# Antibody variants against a GCN5-related N-acetyltransferase

An arginine on a loop near the target's N-terminus sat at the centre of this site, where both chains of an antibody Fv met it. The target was a GCN5-related N-acetyltransferase from Eubacteriales. All structures and outcomes described here were predicted by a model, and none came from an experiment.

Target sequence: MGTITYGRTLTVADYNRLRRAVGWDKIRKRQAQAGLAHSALVVAARDAEQTVGMARLVTDYGYVAYIADVVVSPEYQGRGIAKAMLGMILQHIKDQLEDGEQVMVFLLAAKGREAFYRPFGFLDRPNDTYGAGMSMWLKK

Starting design: VH: QVQLQESGAGLVKPSETLSLTCGVAGGSKGGYAISWIRQPPGKGLEWIGEIRNSGGRLYNPSLKSRVTISVDTSKSQFSLKLSSVTAADTAVYYCARSDLPIVPKFYFQYWGQGTLVTVSS VL: DIQMTQSPSILSASVGDRVTITCRASQSIESYLAWYQQKPGKAPTLVIYDASTLHSGVPSRFSGTESGTEFTLTISSLQPDDFATYYCQQIVSLTLTFGQGTKLEIK

Computed backbone of the complex, before any changes:
């Protein structure tokens, strides 16, 4: 096993390759470029020159933060890479806060991956307190 | 044209807080980051940390416990505070700007002139 | 935590010489490397980014190449204005790091 390194650089080609590797659709080049450029933080995991994982943070640094595109290449799953990337993003969010502040952090877990997120403190929705998360694909 | 100008006290006593500001004029209003970089006399460059114009901050782990970088967006002014200074913190302090138009690539296209801060009793 | 190691620390050369300065990364950084020039008492200025792309306004006598984790800045015919200290920089890790510098001196 080579040493996994973590950094902030991620190309559109690697972004889409990783998405396809876990069965997700590619994102059009213009939209992928915009998303990567406007993400508050991008974390990429590398084995030497090969990008093997990614995660990105979408926030205005107010009280709400969304974590998107948490992906680890299938051959690299089960090695703690996603945990490391998520931990870096959560620590980055905490580092932005002053004493007494809080942020609602949310994500949309891939089906069957909910249990991975619970130890970090994420709550499933709906629950006794909160209604369901809701999403749509809006098309022009 | 982007213009950066550092300002602040040039002499700071040990154990006190170093405080600098960087005024930013011109340039695209798209995404960018301001970094603070220091250079001890006769030595190399050390990245202290950055703040995006949207307010997100990232610090060098070696300095993180003592560093605060902030922005006043109404004035396009960026601040560096470094607490508990010692003689080792004597350096020229630069602010530098990275434009982030496509993929976040934190090259420094624009630099201020730098300001020497001396830590001495 | 990517270390950037430059060599040589000091390089003496004459106007008209071809000079090379080397920077080695402690791990893969692909092409995510910049070169900066700094004259005494002045701020650094960007020379090359993405390992080999000249920054706007930089003379064509400057070029950058890479092989694995080794990066080279070349000045094909040294001019008086080129005597300065040169720094490389990586942008891959969360912590941005510079090489320790190469001072390019006359003679």
């Amino acid at each position: 096993m080579g040493t996994i390194t973590y950094g902030r650089t991620l190309t559109v080609a690697d972004y889409n390759r990783l998405r396809r590797a876990v069965g997700w659709d590619k994102i059009r080049k213009r939209q992928a470029q915009a998303g990567l450029a406007h993400s508050a933080l991008v974390v990429a995991a590398r084995d030497a020159e090969q990008t093997v994982g990614m995660a990105r943070l979408v926030t205005d640094y107010g009280y709400v933060a969304y974590i998107a595109d948490v992906v680890v290449s299938p051959e690299y799953q089960g090695r703690g890479i996603a945990k490391a990337m998520l931990g870096m993003i959560l620590q980055h969010i905490k580092d932005q806060l002053e004493d007494g502040e809080q942020v609602m952090v949310f994500l949309l877990a891939a089906k069957g991956r909910e249990a991975f997120y619970r130890p970090f403190g994420f709550l499933d929705r709906p629950n006794d307190t909160y209604g369901a998360g809701m999403s749509m694909w809006l098309k022009k | 044209q982007v213009q950066l100008q550092e300002s602040g006290a040039g002499l700071v006593k040990p154990s006190e807080t170093l405080s600098l500001t960087c005024g930013v004029a011109g340039g695209s209003k798209g995404g960018y980051a301001i970094s603070w970089i220091r250079q001890p006399p006769g030595k190399g460059l050390e990245w202290i940390g950055e703040i995006r114009n949207s307010g997100g901050r990232l610090y060098n782990p070696s300095l993180k416990s003592r560093v605060t970088i902030s922005v006043d967006t109404s004035k396009s002014q960026f601040s560096l505070k470094l607490s508990s200074v010692t003689a080792a913190d004597t350096a020229v302090y630069y602010c530098a700007r990275s434009d982030l138009p496509i993929v976040p690539k934190f090259y420094f296209q624009y630099w201020g002139q730098g300001t020497l801060v001396t830590v001495s009793s | 935590d990517i270390q950037m190691t430059q060599s040589p620390s000091i390089l003496s050369a004459s106007v008209g010489d071809r000079v090379t300065i080397t920077c080695r990364a402690s791990q893969s950084i692909e092409s995510y490397l910049a070169w900066y020039q700094q004259k005494p008492g002045k701020a650094p200025t960007l020379v090359i980014y993405d390992a080999s792309t000249l920054h706007s306004g930089v003379p064509s006598r400057f070029s950058g190449t890479e092989s694995g984790t080794e990066f080279t800045l070349t000045i094909s015919s040294l001019q008086p204005d080129d005597f300065a200290t040169y720094y490389c920089q990586q942008i891959v890790s969360l912590t941005l790091t510079f090489g320790q510098g190469t001072k390019l001196e006359i003679k």

Binder residues carry the prefix H: (heavy chain) or L: (light chain), and residues without a prefix belong to the target. Numbering is sequential along each chain and follows no antibody scheme.

That arginine, R8, formed a salt bridge with H:E50, lay against H:F106 and L:L96, and hydrogen-bonded to the backbone of CDR-L3. Each variant was made from, and compared with, the baseline, meaning the best design up to that point.

## Around R8: the CDR3 loops and CDR-H2

The H:F106Y + L:L96R variant was predicted to bind less tightly than the starting design. The original side chains, in CDR-H3 and CDR-L3, both rested on R8. The variant could not be placed reliably on the target, so its contacts were unknown. An arginine beside R8 may have repelled it, but neither swap was tested alone. The baseline stayed unchanged.

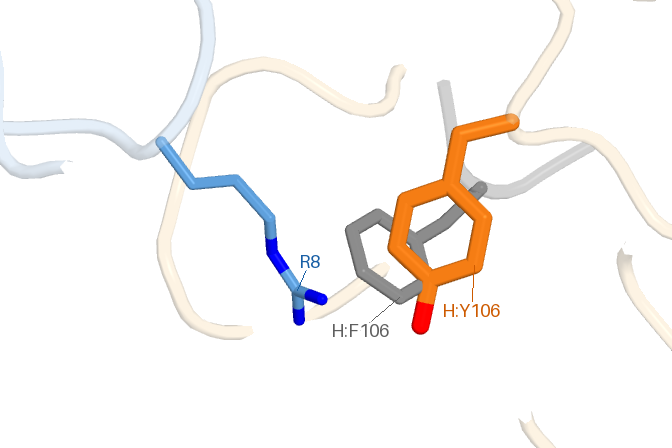
H:F106Y beside R8, with the variant laid onto the earlier design's pose (old side chain gray, new one orange, target blue). Dashes in these pictures mark polar contacts in a single prediction; the text goes by what most predictions agree on, which may be fewer bonds.

L:L94F seemed, in the model, strongly favorable to binding. The leucine in CDR-L3 had offered only a backbone hydrogen bond to R8. Phenylalanine kept that bond and settled against Y6, G7, R8, L41, V43 and M88, while L:S28 lost touch with A48. The broad ring probably covered a largely nonpolar patch that leucine could not. This variant became the baseline.

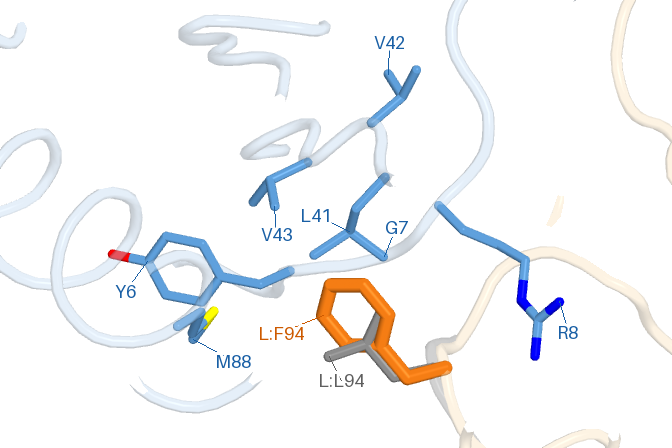
L:L94F with Y6, G7, R8, L41, V43 and M88.

With H:P104R + H:F106Y, the target was expected to be held about as tightly as before. In CDR-H3, the proline had lain against L36 and A37; arginine touched L36 and V42 and hydrogen-bonded to the S39 backbone. Tyrosine met R8 as phenylalanine had. H:L58 reached the target's H92 and L:S28 regained A48, but H:I102 left Q33. Gains and losses may have cancelled, and neither swap was kept.

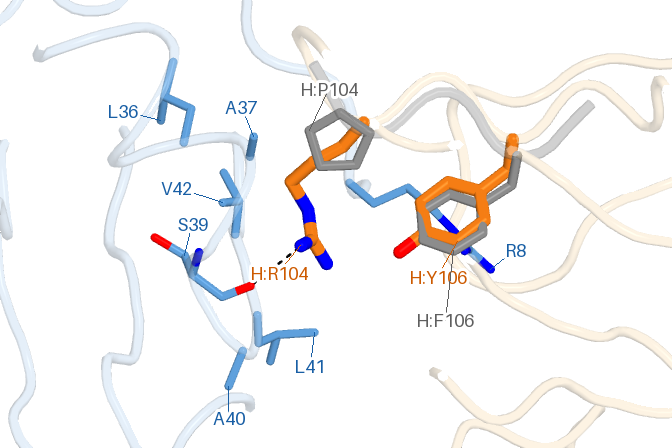
H:P104R + H:F106Y with R8, L36, A37, S39 and V42.

Predicted affinity for H:E50Y + H:G56S fell sharply. These CDR-H2 swaps removed the acid paired with R8 and added a side chain where glycine had only grazed Y61 and Q96. No dependable bound structure emerged. Losing the salt bridge was a plausible cause, though crowding by either new residue could also have mattered. The pair was dropped.

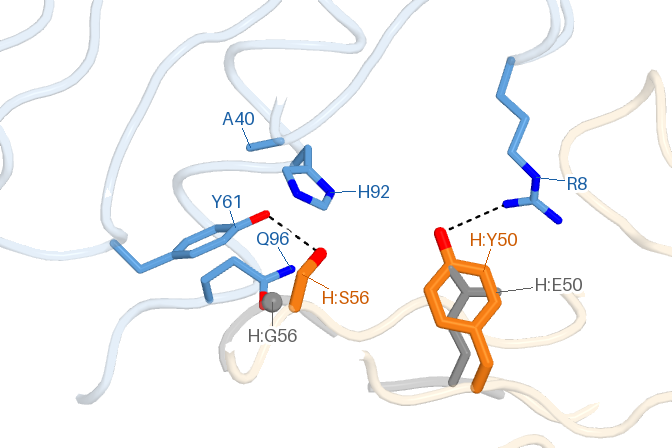
H:E50Y + H:G56S with the target's R8, A40, Y61, H92 and Q96.

H:G55L + L:L96D was compared with the baseline, and its computed binding was far worse. H:G55 had skimmed Y61 and Q96, and L:L96 had supported R8; the variant's position on the target was uncertain. An aspartate near an arginine might look attractive, but it gave up a nonpolar surface and may have been costly to bury. Leucine may also have strained the glycine-rich turn of CDR-H2. Neither swap was carried forward.

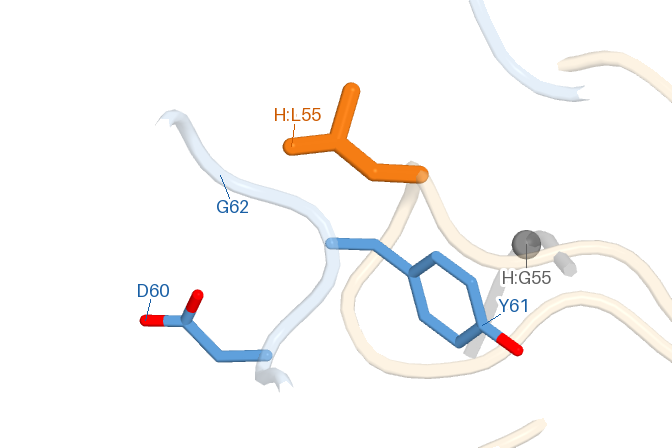
H:G55L with D60, Y61 and G62.

## The R46 edge, CDR-H3 and the centre between them

The L:S28H + L:V92N variant was expected to bind less tightly than the baseline. Histidine in CDR-L1 touched A48 as well as E49, which serine had already reached. Asparagine in CDR-L3 preserved the main-chain bond with R8 and added a hydrogen bond to T9. These extra contacts did not explain the decline, and the pair was set aside.

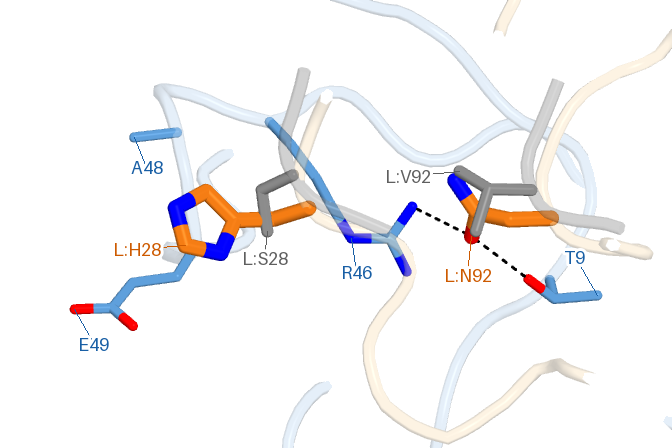
L:S28H + L:V92N with T9, R46, A48 and E49.

H:P104Q + L:E30R appeared favorable to modelled binding. Glutamine stayed against A37 and hydrogen-bonded to the backbone of L36, A37 and S39, which proline could not do. On the light chain, glutamate had paired with R46 while sitting near the like-charged D14. Arginine reversed this, pairing with D14 and lying against the like-charged R46, and it also bonded to the E49 backbone. Either swap could have supplied the gain, and both entered the baseline.

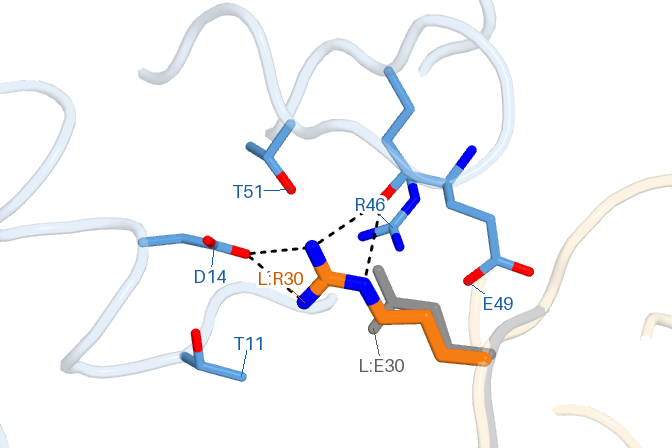
L:E30R with T11, D14, R46, E49 and T51.

With H:E50Q + L:F94V, the predicted hold on the target was much weaker. Glutamine reduced the salt bridge with R8 to a hydrogen bond. Valine retained the backbone bond to R8 but gave up the ring's packing against Y6, G7, R8, V43 and M88. Both losses may have contributed, and the baseline was retained.

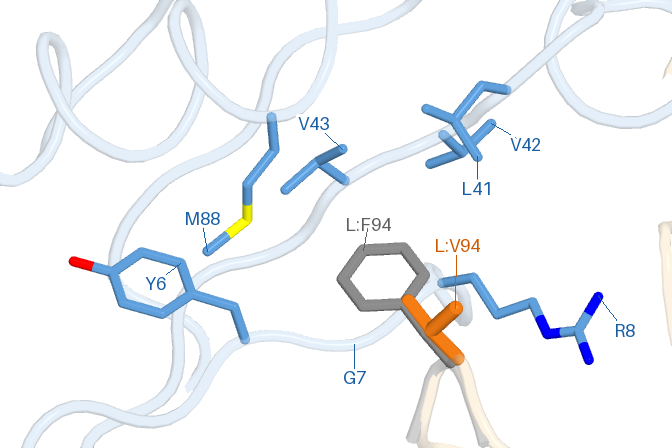
L:F94V with Y6, G7, R8, L41, V43 and M88.

Predicted affinity for L:R30K + L:V92D went down. Lysine still paired with D14 near R46, and bonded to T51 in place of the E49 backbone. Aspartate added a salt bridge with R46 and a hydrogen bond to T9. However, L:I91 came away from T9 and L:F94 from M88. The new polar contacts perhaps failed to repay the lost packing and the cost of stripping water from an acid. Neither swap was kept.

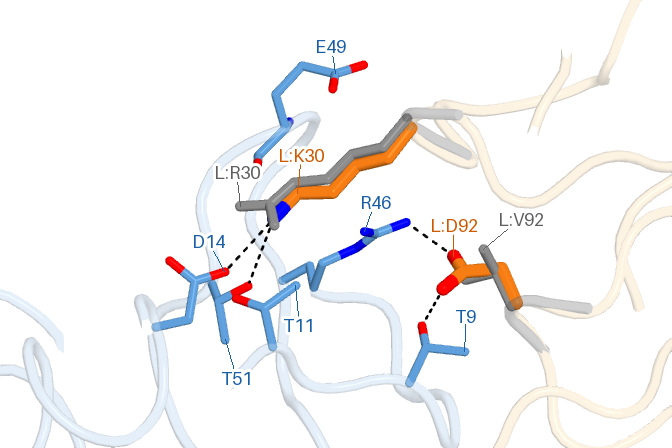
L:R30K + L:V92D with T9, D14, R46, E49 and T51.

Set against the baseline, H:I102R + L:Q27I was judged better in computed binding. Isoleucine in CDR-H3 had rested on Q33, whereas arginine only brushed Q33 and A37. In CDR-L1, isoleucine lay against T5 just as glutamine had. A less polar side chain may have suited the threonine's methyl group, but the contacts offered no clear explanation. Both swaps were carried forward.

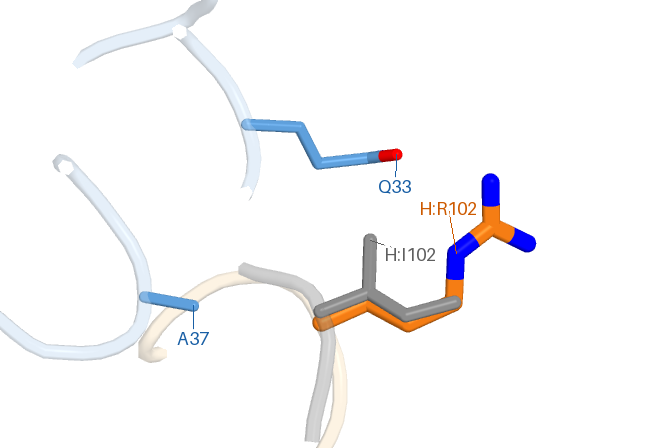
H:I102R with Q33 and A37.

The H:R52S + L:R30S variant was predicted to bind more tightly than the baseline. H:R52 in CDR-H2 had bonded to the S39 backbone, while serine there hardly reached Y61. L:S30 gave up the links to D14, E49 and T51 and hydrogen-bonded to R46. In CDR-H3, H:Q104 let go of L36 and A37, and H:K105 took up a bond to the A37 backbone. Relief of repulsion near R46 may have helped, though the swaps were not separated. This pair joined the baseline.

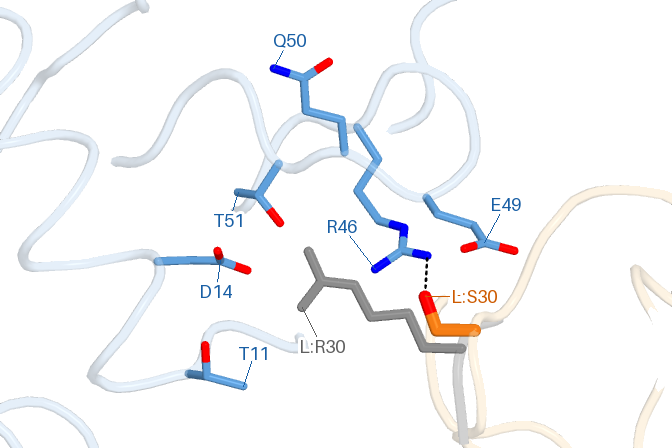
L:R30S with D14, R46, E49 and T51.

## The CDR3 loops along R8, T9 and A37

L:I91P + L:S93T looked unfavorable to predicted binding. Isoleucine had pressed against T9, but proline made only glancing contact with R8 and T9. Threonine maintained serine's backbone bond to R8. L:S28 and L:S30 gained bonds to E49, while H:K105 lost its bond to A37. Reduced packing or a stiffened CDR-L3 could have been responsible, and the pair was dropped.

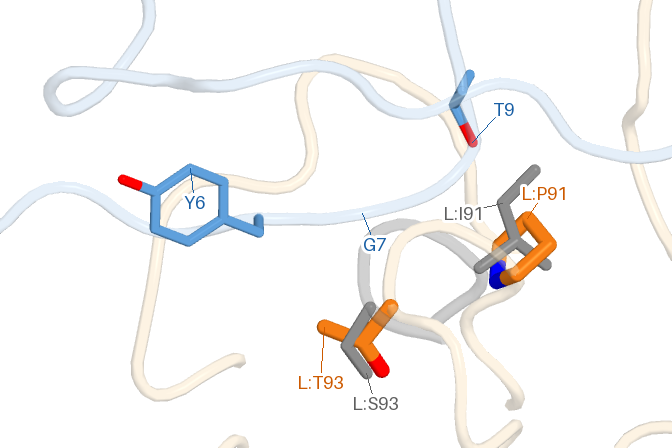
L:I91P + L:S93T with Y6, G7 and T9.

With H:K105Q + H:F106Y in place, the target was expected to be held more weakly. Glutamine lost lysine's bond to the A37 backbone and found no lasting partner. Tyrosine remained on R8, and the L:I91 backbone gained a bond to T9. The missing lysine contact was the most visible candidate cause, although tyrosine's added hydroxyl could not be excluded. The baseline stood.

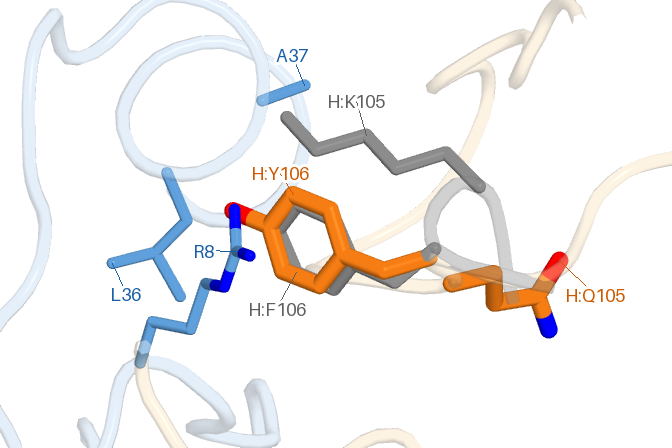
H:K105Q + H:F106Y with R8, L36 and A37.

Predicted affinity for L:F94I dropped steeply. Phenylalanine had covered Y6, G7, R8, L41 and V43, whereas isoleucine packed only against G7. Its backbone bond to R8 survived, but that of L:S93 did not. Together with the leucine and valine results, this lone swap suggested that the patch needed the ring's size and shape as well as its hydrophobicity. Phenylalanine stayed.

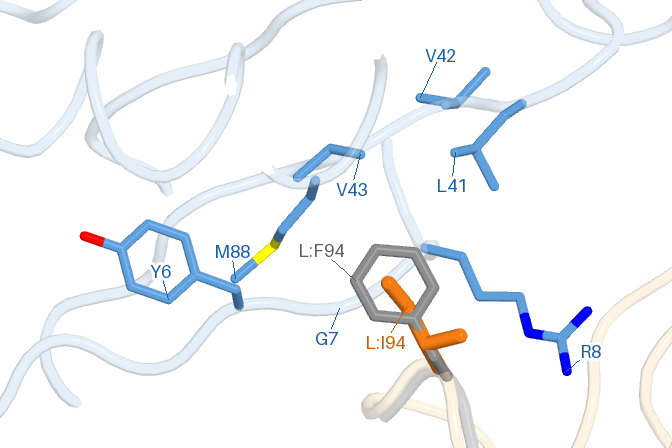
L:F94I with Y6, G7, R8, L41, V43 and M88.

H:K105Q + L:I91Y was weighed against the baseline, and its modelled binding came out worse. Glutamine again lost the bond to A37, although H:Q104 picked up contacts with A37 and S39. Tyrosine exchanged isoleucine's packing on T9 for a backbone hydrogen bond. The repeated decline with H:K105Q suggested that lysine was useful, but each time another swap had come with it. Neither change was adopted.

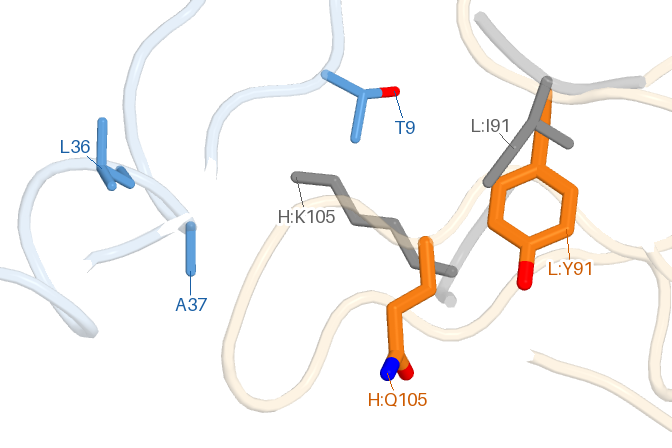
H:K105Q + L:I91Y with T9, L36 and A37.

The H:F106Y + L:V92L variant was predicted to bind less tightly than the baseline. Tyrosine still lay on R8, and leucine reproduced valine's main-chain bond with R8 and its packing against R46. L:S28 and L:S30 gained bonds to E49. Nothing in these contacts accounted for the loss, and the pair was not kept.

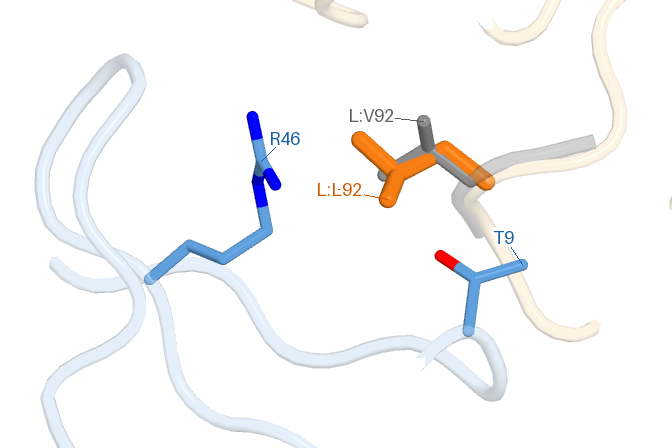
L:V92L with T9 and R46.

## The whole interface

The best design was the baseline reached with H:R52S + L:R30S, and it was predicted to bind far better than the start. It differed from the start by H:R52S + H:I102R + H:P104Q + L:Q27I + L:E30S + L:L94F.

Final design: VH: QVQLQESGAGLVKPSETLSLTCGVAGGSKGGYAISWIRQPPGKGLEWIGEISNSGGRLYNPSLKSRVTISVDTSKSQFSLKLSSVTAADTAVYYCARSDLPRVQKFYFQYWGQGTLVTVSS VL: DIQMTQSPSILSASVGDRVTITCRASISISSYLAWYQQKPGKAPTLVIYDASTLHSGVPSRFSGTESGTEFTLTISSLQPDDFATYYCQQIVSFTLTFGQGTKLEIK

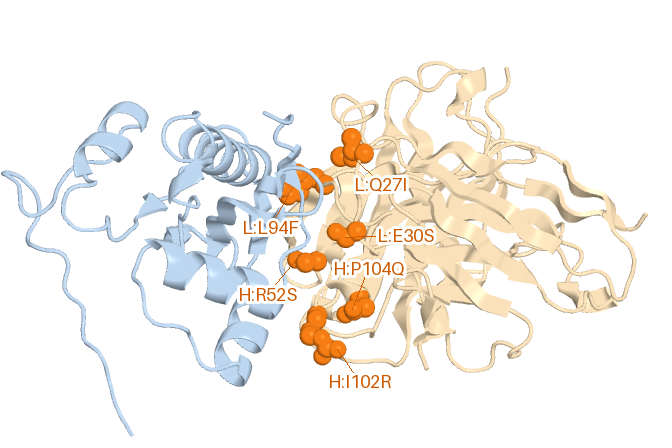
The final complex, with the target pale blue, the binder pale orange and the side chains that differ from the start as orange spheres.

The predictions most clearly favored an aromatic ring at L:F94, spread over Y6, G7, R8, L41 and V43. Around R8 they favored keeping the acid at H:E50, nonpolar side chains at H:F106 and L:L96, and the backbone bonds from L:V92 through L:F94. Branched nonpolar residues at L:I91 and L:V92 appeared to suit T9 and R46, and lysine at H:K105 the backbone of A37. At the edges, the preferred design had a small neutral residue at L:S30, near the oppositely charged D14 and R46, and a nonpolar one at L:I27. Apart from L:F94, these preferences rested on paired swaps. H:R57 on Q96 and H:K64 on D95 also formed part of the interface but were never varied.

The predictions disfavored leucine, isoleucine or valine in place of L:F94. They also went against pairs that removed the H:E50 charge, put a charge at L:L96, enlarged H:G55 or H:G56, or replaced L:I91, L:V92 or H:K105, and no pair containing H:F106Y improved on its baseline. Added hydrogen bonds and salt bridges were an unreliable guide, and the predictions favored close packing around R8 with its acidic partner left in place.